# Side-chain choices in a thioesterase minibinder

The target is a thioesterase from Flavobacteriaceae.

Target sequence: MQIFKKEIKVVQDDLDQLNHVNNVRYVQWIQDIAEAHWLKNASQNILDNYYWVLVKHTINYKGQAFLGDTVLIKTFVESSKGVSSIRKVEMHNQNSEKLIITSETKWCLIDKKNNRPTRITSEIAEMFN

Starting binder: EEEDELEEEIEELLREMEEGKENLREALEFLKRNPYLKGEVEFTFSYALEEFYETLEEVLEER

Folding the sequences together gives this model.
């Protein structure tokens, strides 16, 4: 199980009017790290032939982040079966070490040739191991 | 038999994706309106990559 990580420094644009990170921004960061993880592992041939569509999003808001904090984001693909996969994301405030977010997302693999769900190949599944 | 199970999964996902397209904006607006939100929230929404970022920008720009 390959764990992919990113750090984000919280800037003013990330904040809501209550001066903590906007709840919508966390959803953006979940998408961003999933895409980055995919792009890190996928060959050009795979990118030319496949893409993912998000189907379900569960997010658990456990804490907050503030201006100047560094947020450590970790993600991995927990399972792949049939045409879909389950991705986990965790976010920690690196300064306080508190858990901010946990998330589970369900993704469907799409064949670009016909725009229909397609079986996740062993090559694609193993990218994330 | 395994083909039948896969086809059922595909049809279910296609329904979920179609239903979920209508839900993305509402979900993002709910999150924006609830800055003190705590605990687990589950959404059934779906998007292709470009659709997400366009909707996100619109929601974040609303006053």
């Amino acid at each position: 199980m390959q764990i992919f990580k990113k750090e984000i420094k919280v800037v003013q644009d990330d904040l809501d009017q209550l001066n903590h990170v906007n709840n919508v921004r966390y959803v953006q960061w979940i998408q961003d790290i999933a895409e980055a993880h995919w792009l890190k592992n996928a060959s050009q041939n795979i990118l030319d032939n496949y893409y993912w569509v998000l189907v379900k999003h569960t997010i658990n808001y456990k804490g907050q982040a503030f201006l100047g904090d560094t947020v450590l984001i970790k993600t991995f693909v927990e399972s792949s079966k049939g045409v879909s996969s389950i991705r986990k994301v965790e976010m920690h405030n690196q300064n306080s070490e508190k858990l901010i977010i946990t998330s589970e997302t369900k993704w469907c693999l799409i064949d670009k040739k016909n725009n229909r769900p397609t079986r996740i190949t062993s090559e694609i599944a193993e990218m994330f191991n | 038999e395994e083909e039948d199970e896969l086809e059922e999964e595909i049809e279910e996902l296609l329904r979920e994706m179609e239903e979920g397209k209508e839900n993305l904006r509402e979900a993002l607006e709910f999150l924006k309106r609830n800055p003190y939100l705590k605990g687990e929230v589950e959404f059934t929404f779906s998007y292709a990559l470009e659709e997400f970022y366009e909707t996100l920008e619109e929601v974040l720009e609303e006053r």

Every structure here is predicted, and every verdict on binding is computed from those structures, not measured.

## The binder's strand and third helix

What does p.Glu40Tyr/p.Leu56Asn do, given that the binder's strand residue Glu40 lies against target Thr58 and Asn60, and its helical Leu56 against target Gln28?

Result: Predicted affinity is lower, so the starting design remains the incumbent, the best so far. Tyr40 touches only Thr58, and Asn56 hydrogen-bonds to Gln28, perhaps a poor exchange for the lost packing.

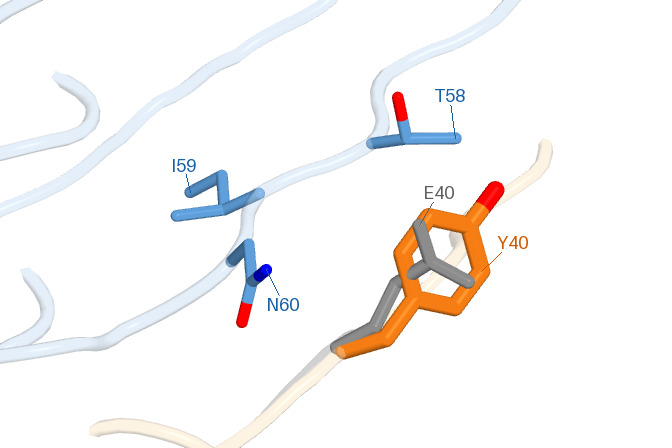
The p.Glu40Tyr edit beside target Thr58, Ile59 and Asn60, with the old side chain gray, the new one orange and target residues blue. Each close-up shows one of several predicted models, with close polar atoms joined by dashes; the text follows the consensus of the predictions, so the two can differ.

Binder loop residue Tyr47 hydrogen-bonds to target Gln31 and touches Leu54, while Phe52 covers target Val27, Gln28 and Gln31. How does p.Tyr47Leu/p.Phe52Val fare?

Result: The calculation strongly disfavors it and finds no reliable placement. Removing both rings probably leaves this patch underfilled.

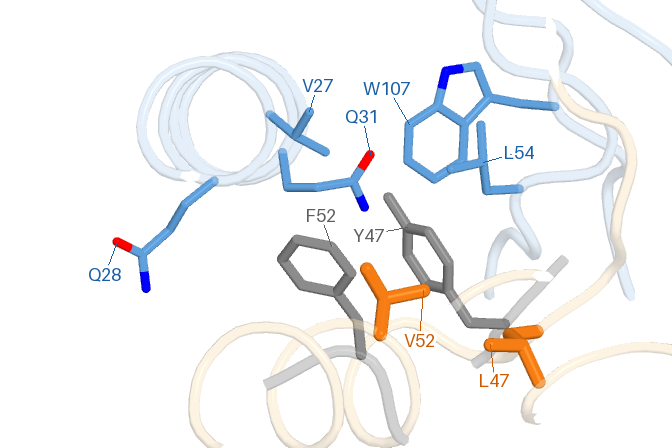
The p.Tyr47Leu/p.Phe52Val edits near target Val27, Gln31 and Leu54.

What about p.Glu2Gln/p.Glu42Arg/p.Phe52Tyr? Binder Glu2 has no steady partner, Glu42 forms a salt bridge with target Lys56, and Phe52 rests on the target's helix.

Result: Predicted binding is reduced. Gln2 grazes target Arg119, Arg42 moves to Thr58, and Tyr52 trades Val27 and Gln28 for Leu54. Reversing the charge beside Lys56 is one plausible cost.

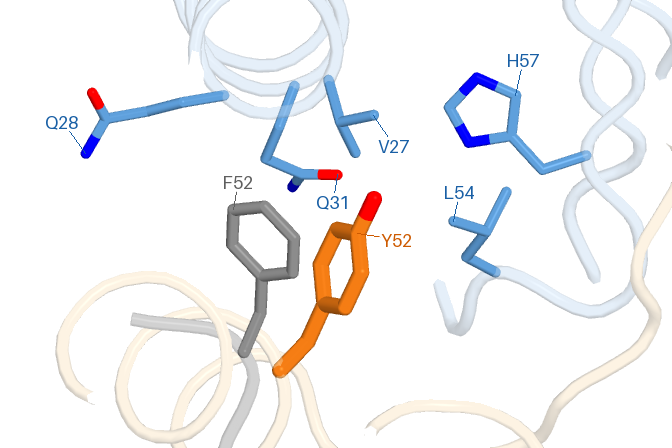
The p.Phe52Tyr edit among target Val27, Gln28, Gln31 and Leu54.

Binder Val41 and Phe43 pair backbones with target Ile59 and His57, and Tyr53 hydrogen-bonds to target Asp32. What follows from p.Val41Ile/p.Phe43Trp/p.Tyr53Trp?

Result: The edits are expected to hurt badly, and the binding pose becomes uncertain. Three larger side chains may crowd the interface or the binder's own core.

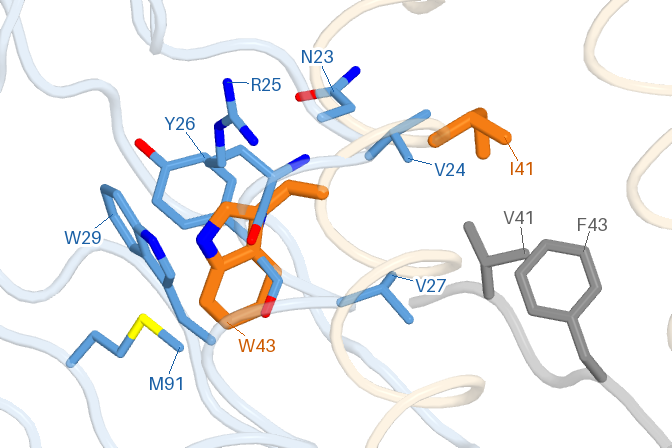
The p.Val41Ile/p.Phe43Trp edits, overlaid on the incumbent's pose, with target Asn23, Val24 and Val27.

## The second helix and its neighbors

How does p.Glu7Lys/p.Leu31Trp/p.Leu56Phe compare, when binder Glu7 brushes target Arg116, Leu31 touches target Asn23 and Tyr61, and Leu56 meets target Gln28?

Result: Predicted affinity is far lower, with no dependable pose. Either the added bulk or a positive charge near Arg116 could be responsible.

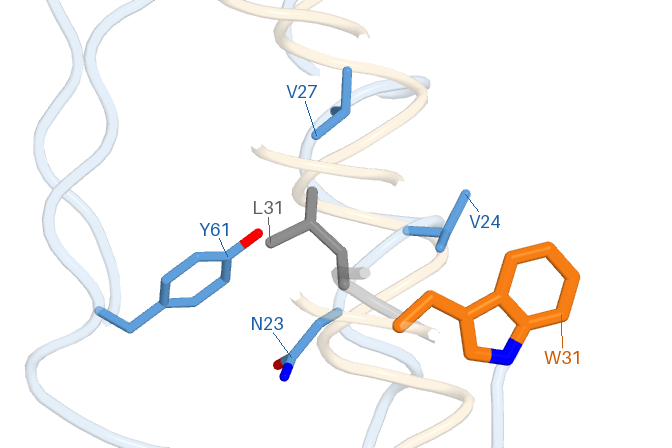
The p.Leu31Trp edit, overlaid on the incumbent's pose, near target Asn23, Val24 and Tyr61.

What happens with p.Leu31Ile alone, at that same contact with target Asn23 and Tyr61?

Result: The modelled interaction gets weaker. Ile31 keeps both partners and adds target Val24, so the contacts do not explain the loss. Isoleucine branches close to the backbone and may suit this helix less well.

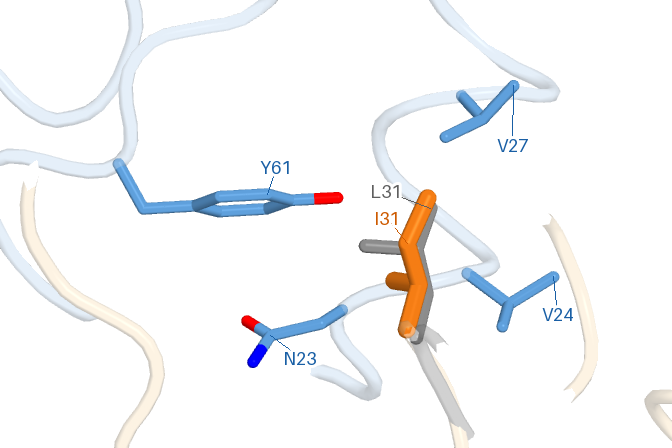
The p.Leu31Ile edit beside target Asn23, Val24, Val27 and Tyr61.

Binder Leu28 rests on target Val27, Phe43 pairs with target His57, and Leu49 lies against target Gln31 and Glu35. What does p.Leu28Pro/p.Phe43Tyr/p.Leu49Met bring?

Result: Predicted binding is greatly reduced, and no convincing complex emerges. Proline is a natural suspect because it lacks the backbone NH that a helix uses, though its effect is not isolated.

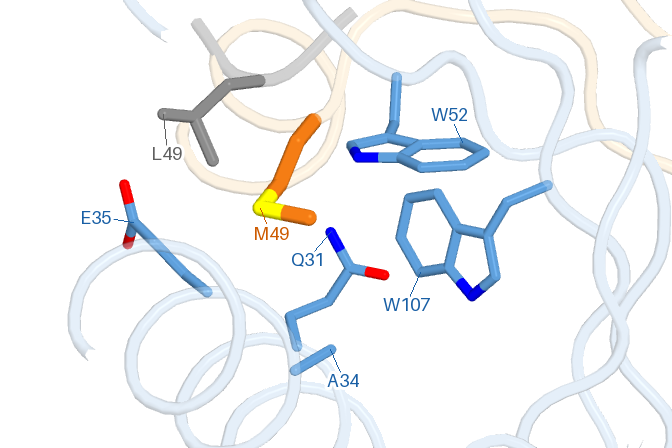
The p.Leu49Met edit near target Gln31, Glu35 and Trp107.

Binder Gly39, just before the strand, bonds backbone to backbone with target Tyr61. What is the effect of p.Gly39Trp?

Result: It is heavily disfavored by the calculation, which cannot place the binder confidently. The loop probably needs glycine's small size or unusual backbone angles to approach Tyr61.

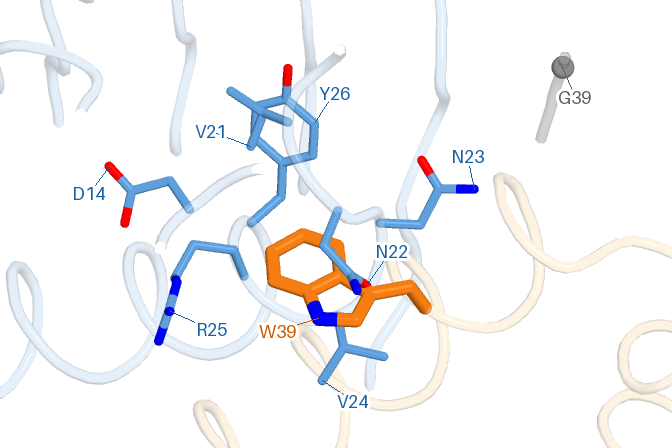
The p.Gly39Trp edit, overlaid on the incumbent's pose, with target Asn22, Asn23 and Val24.

Where does p.Glu2Asp/p.Leu28Phe/p.Phe52Tyr land? Binder Glu2 is essentially free, while Leu28 and Phe52 both touch target Val27.

Result: Predicted affinity is lower. Asp2 skims target Arg119, and both new rings reach Val27. As in the earlier Tyr52 design, that residue leaves target Gln28 and binder Tyr47 loses its hydrogen bond to Gln31, suggesting that the extra hydroxyl unsettles this patch.

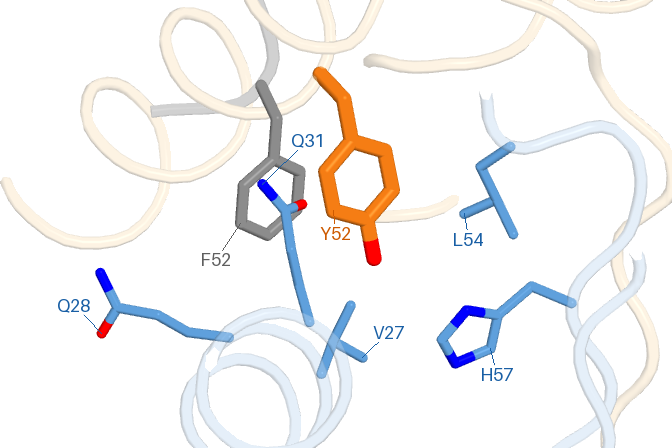
The p.Phe52Tyr edit with target Val27, Gln28, Gln31 and Leu54.

## The first helix and the loop after the strand

Binder loop residue Ser46 only brushes target Val53 and Leu54. What does p.Ser46Leu change?

Result: It is expected to hurt. Leu46 sits just as loosely, while binder Glu9 loses its hydrogen bond to target Ser84. The larger side chain seems to shift the fit without adding packing.

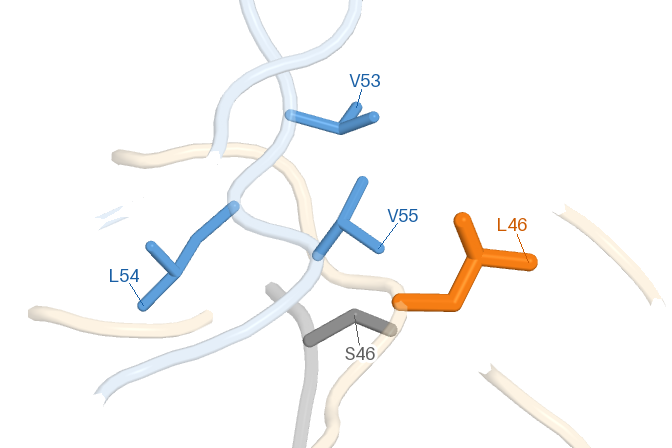
The p.Ser46Leu edit beside target Val53, Leu54 and Val55.

In the binder's first helix, Glu9 touches target Val83 and hydrogen-bonds to Ser84. How does p.Glu9Asn perform?

Result: The modelled interaction gets much weaker, and the pose is unreliable. Asparagine is shorter, uncharged and a poor helix former, but no trustworthy contacts show which property matters.

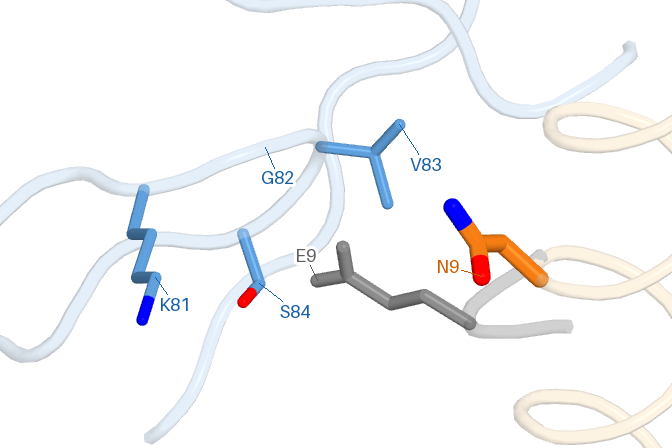
The p.Glu9Asn edit, overlaid on the incumbent's pose, near target Gly82, Val83 and Ser84.

And p.Glu9Asp/p.Phe45Ile, which alters that same glutamate and the binder's loop ring lying on target Leu54 and His57?

Result: Predicted binding is essentially unchanged, and the incumbent stays. Ile45 keeps both partners, while Asp9 makes no steady contact. The Ser84 bond therefore looks dispensable here, and charge may matter more than reach at position 9.

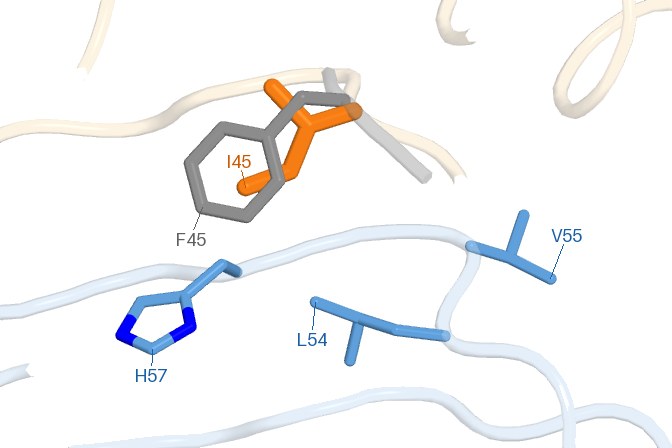
The p.Phe45Ile edit beside target Leu54, Val55 and His57.

Binder Leu13 touches target Val55, Val83 and Cys108, Lys38 grazes target Tyr61, and Leu49 meets target Gln31 and Glu35. What comes of p.Leu13Ile/p.Lys38Arg/p.Leu49Gln?

Result: Predicted affinity is higher, and this design becomes the incumbent. Ile13 retains only Cys108, but Arg38 hydrogen-bonds to the backbone of target Lys62, and Gln49 to Glu35. Matching polar partners may outweigh the lost packing, though no edit can be credited alone.

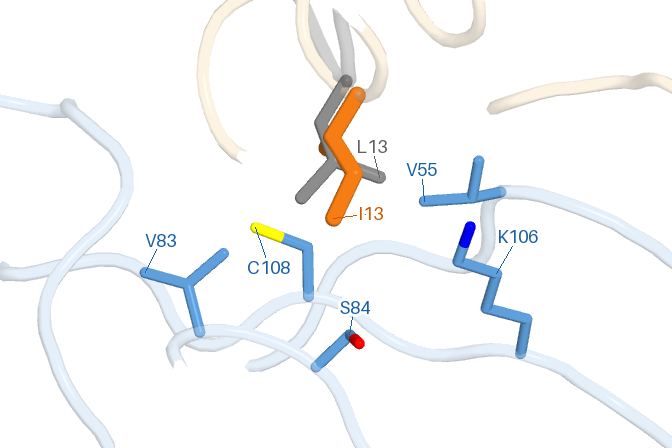
The p.Leu13Ile edit among target Val55, Val83 and Cys108.

What does p.Phe45Tyr do to the binder's contact with target Leu54 and His57?

Result: The calculation favors it, and it joins the incumbent. Tyr45 preserves the packing and adds a hydrogen bond to His57, while binder Ile13 and Met17 now reach target Val55. The hydroxyl likely supplies a polar partner without sacrificing the ring's fit.

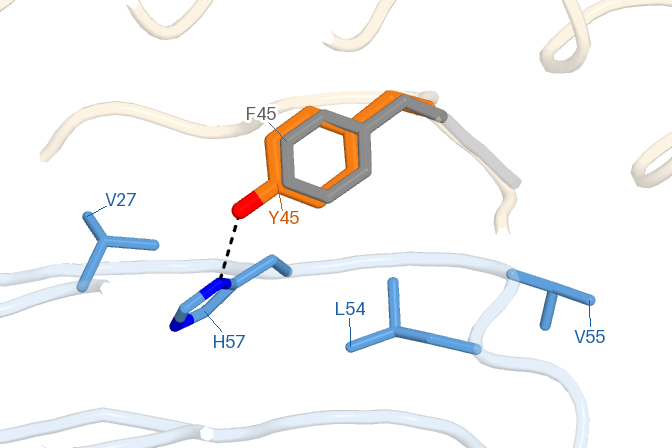
The p.Phe45Tyr edit near target Val27, Leu54 and His57.

## Helix and loop contacts with the target's charged and polar side chains

In the incumbent, Tyr53 lies against target Gln31 and Asp32 and hydrogen-bonds to Asp32 and Glu35. How does p.Tyr53Lys fare beside these acids?

Result: Predicted binding is sharply reduced. Lys53 forms a salt bridge with Glu35 but lets go of Asp32, and binder Ile13 and Met17 slip off target Val55. A flexible charge apparently cannot replace the ring's broad support.

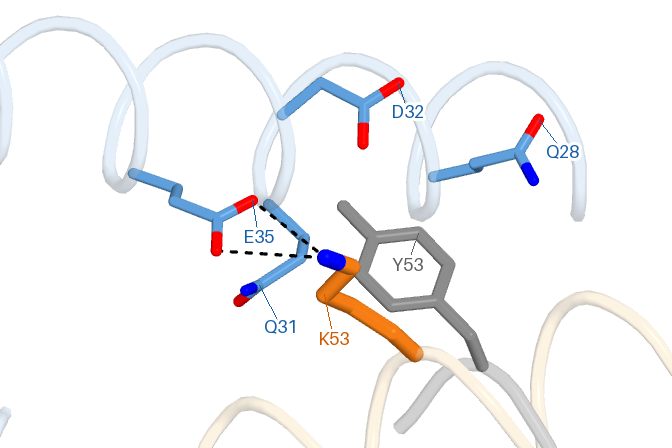
The p.Tyr53Lys edit facing target Gln31, Asp32 and Glu35.

Binder Tyr45 covers target Leu54 and hydrogen-bonds to His57. What follows from p.Tyr45Asp?

Result: Predicted affinity is much lower. Asp45 keeps Leu54 and pairs backbones with target Val55, but loses His57, and binder Ser46 and Tyr47 also lose hydrogen bonds. A small charged group probably suits this partly nonpolar site poorly.

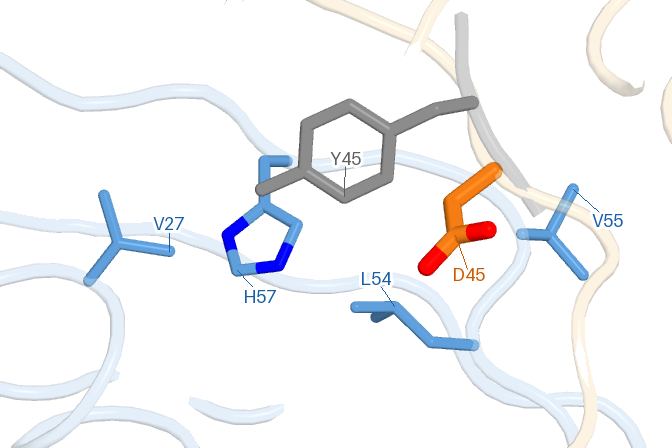
The p.Tyr45Asp edit beside target Leu54, Val55 and His57.

What about p.Ile10Glu, where the binder's first helix rests on target Val83 and Pro117?

Result: The modelled interaction gets weaker. Glu10 keeps Pro117 and gains a salt bridge to target Arg116, but gives up Val83. The ion pair seems to be worth less than the nonpolar contact.

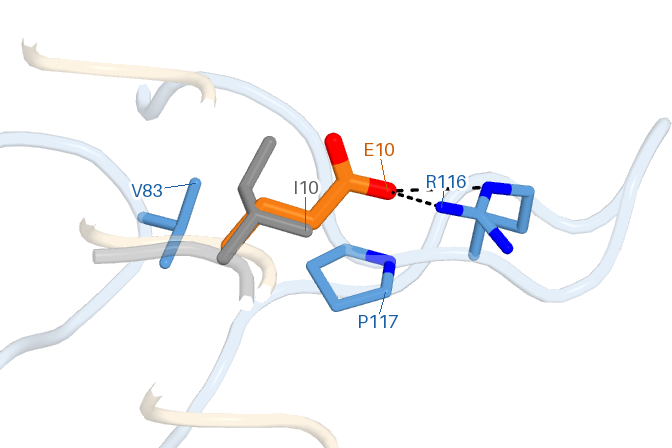
The p.Ile10Glu edit among target Val83, Arg116 and Pro117.

In the binder's loop, Thr44 skims target Val55 and Ala48 touches target Tyr51. How does p.Thr44Tyr/p.Ala48Pro compare?

Result: Predicted binding is improved, and both edits enter the incumbent. Tyr44 lies along target Lys56 and hydrogen-bonds to it, while Pro48 has no steady partner. The new contact, a stiffer loop or both could account for the gain.

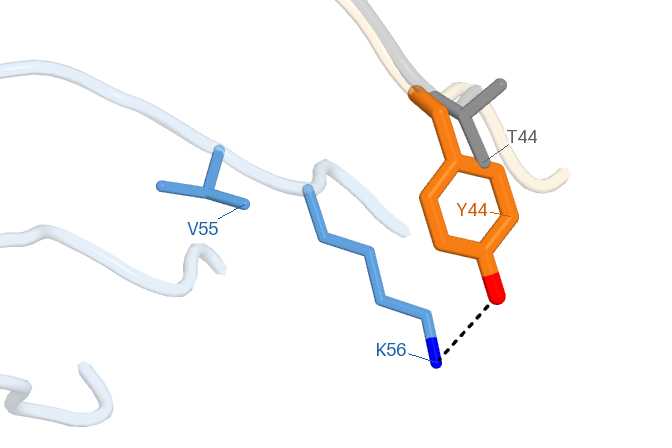
The p.Thr44Tyr edit beside target Val55 and Lys56.

Binder Tyr36 touches target Leu18, Leu37 meets target Tyr61, and Tyr45 engages target Leu54 and His57. What does p.Tyr36Gly/p.Leu37Ile/p.Tyr45Glu do?

Result: It is expected to hurt greatly and is set aside. Gly36 loses Leu18, while Ile37 keeps Tyr61. Glu45 still hydrogen-bonds to His57 but no longer packs against it, and binder Tyr44, Ser46 and Tyr47 lose hydrogen bonds. This echoes Asp45, although the other edits may contribute.

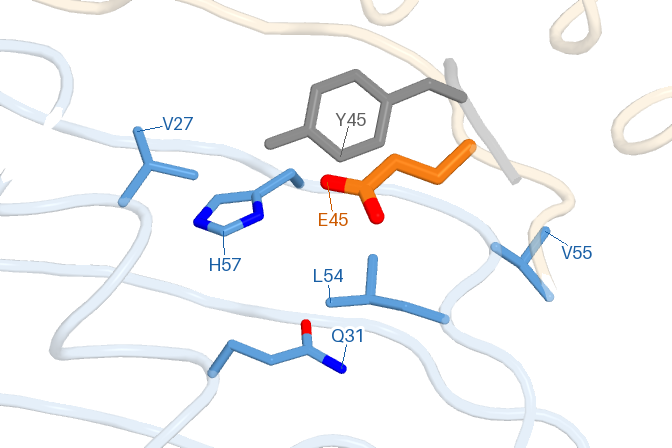
The p.Tyr45Glu edit near target Leu54, Val55 and His57.

## The whole interface

The best design carries p.Leu13Ile/p.Lys38Arg/p.Thr44Tyr/p.Phe45Tyr/p.Ala48Pro/p.Leu49Gln. Its complex is confidently modelled, and its predicted affinity is far higher than the starting binder's.

Final binder: EEEDELEEEIEEILREMEEGKENLREALEFLKRNPYLRGEVEFYYSYPQEEFYETLEEVLEER

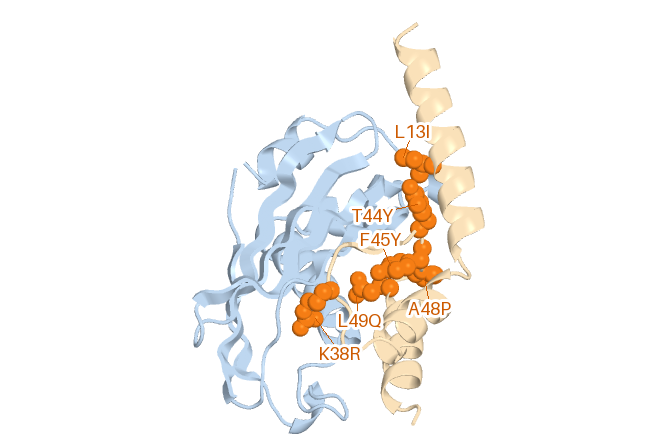
The final complex, with the target pale blue, the binder pale orange and side chains that differ from the start as orange spheres.

The predictions favor a binder whose residues 39, 41 and 43 pair backbones with target Tyr61, Ile59 and His57, with glycine at 39. Nearby, they favor tyrosine at 45, for both packing and hydrogen bonding to target His57. Target Lys56 is served by binder Glu42 and Tyr44, the latter tested only together with Pro48.

Against the target helix spanning Asn23 to Glu35, the favored design keeps Leu31 and the rings of Tyr47, Phe52 and Tyr53. Its first helix offers nonpolar Ile10 to target Val83 and Pro117, with an acidic residue at 9. Ile13, Arg38 and Gln49 are supported as a group.

The calculations disfavor acids at binder positions 10 and 45, asparagine at 9, lysine at 53, and added bulk at 39 or 46. Above all, they suggest adding hydrogen bonds where packing is preserved, and being wary of a salt bridge gained at the cost of a well-fitted ring or nonpolar side chain.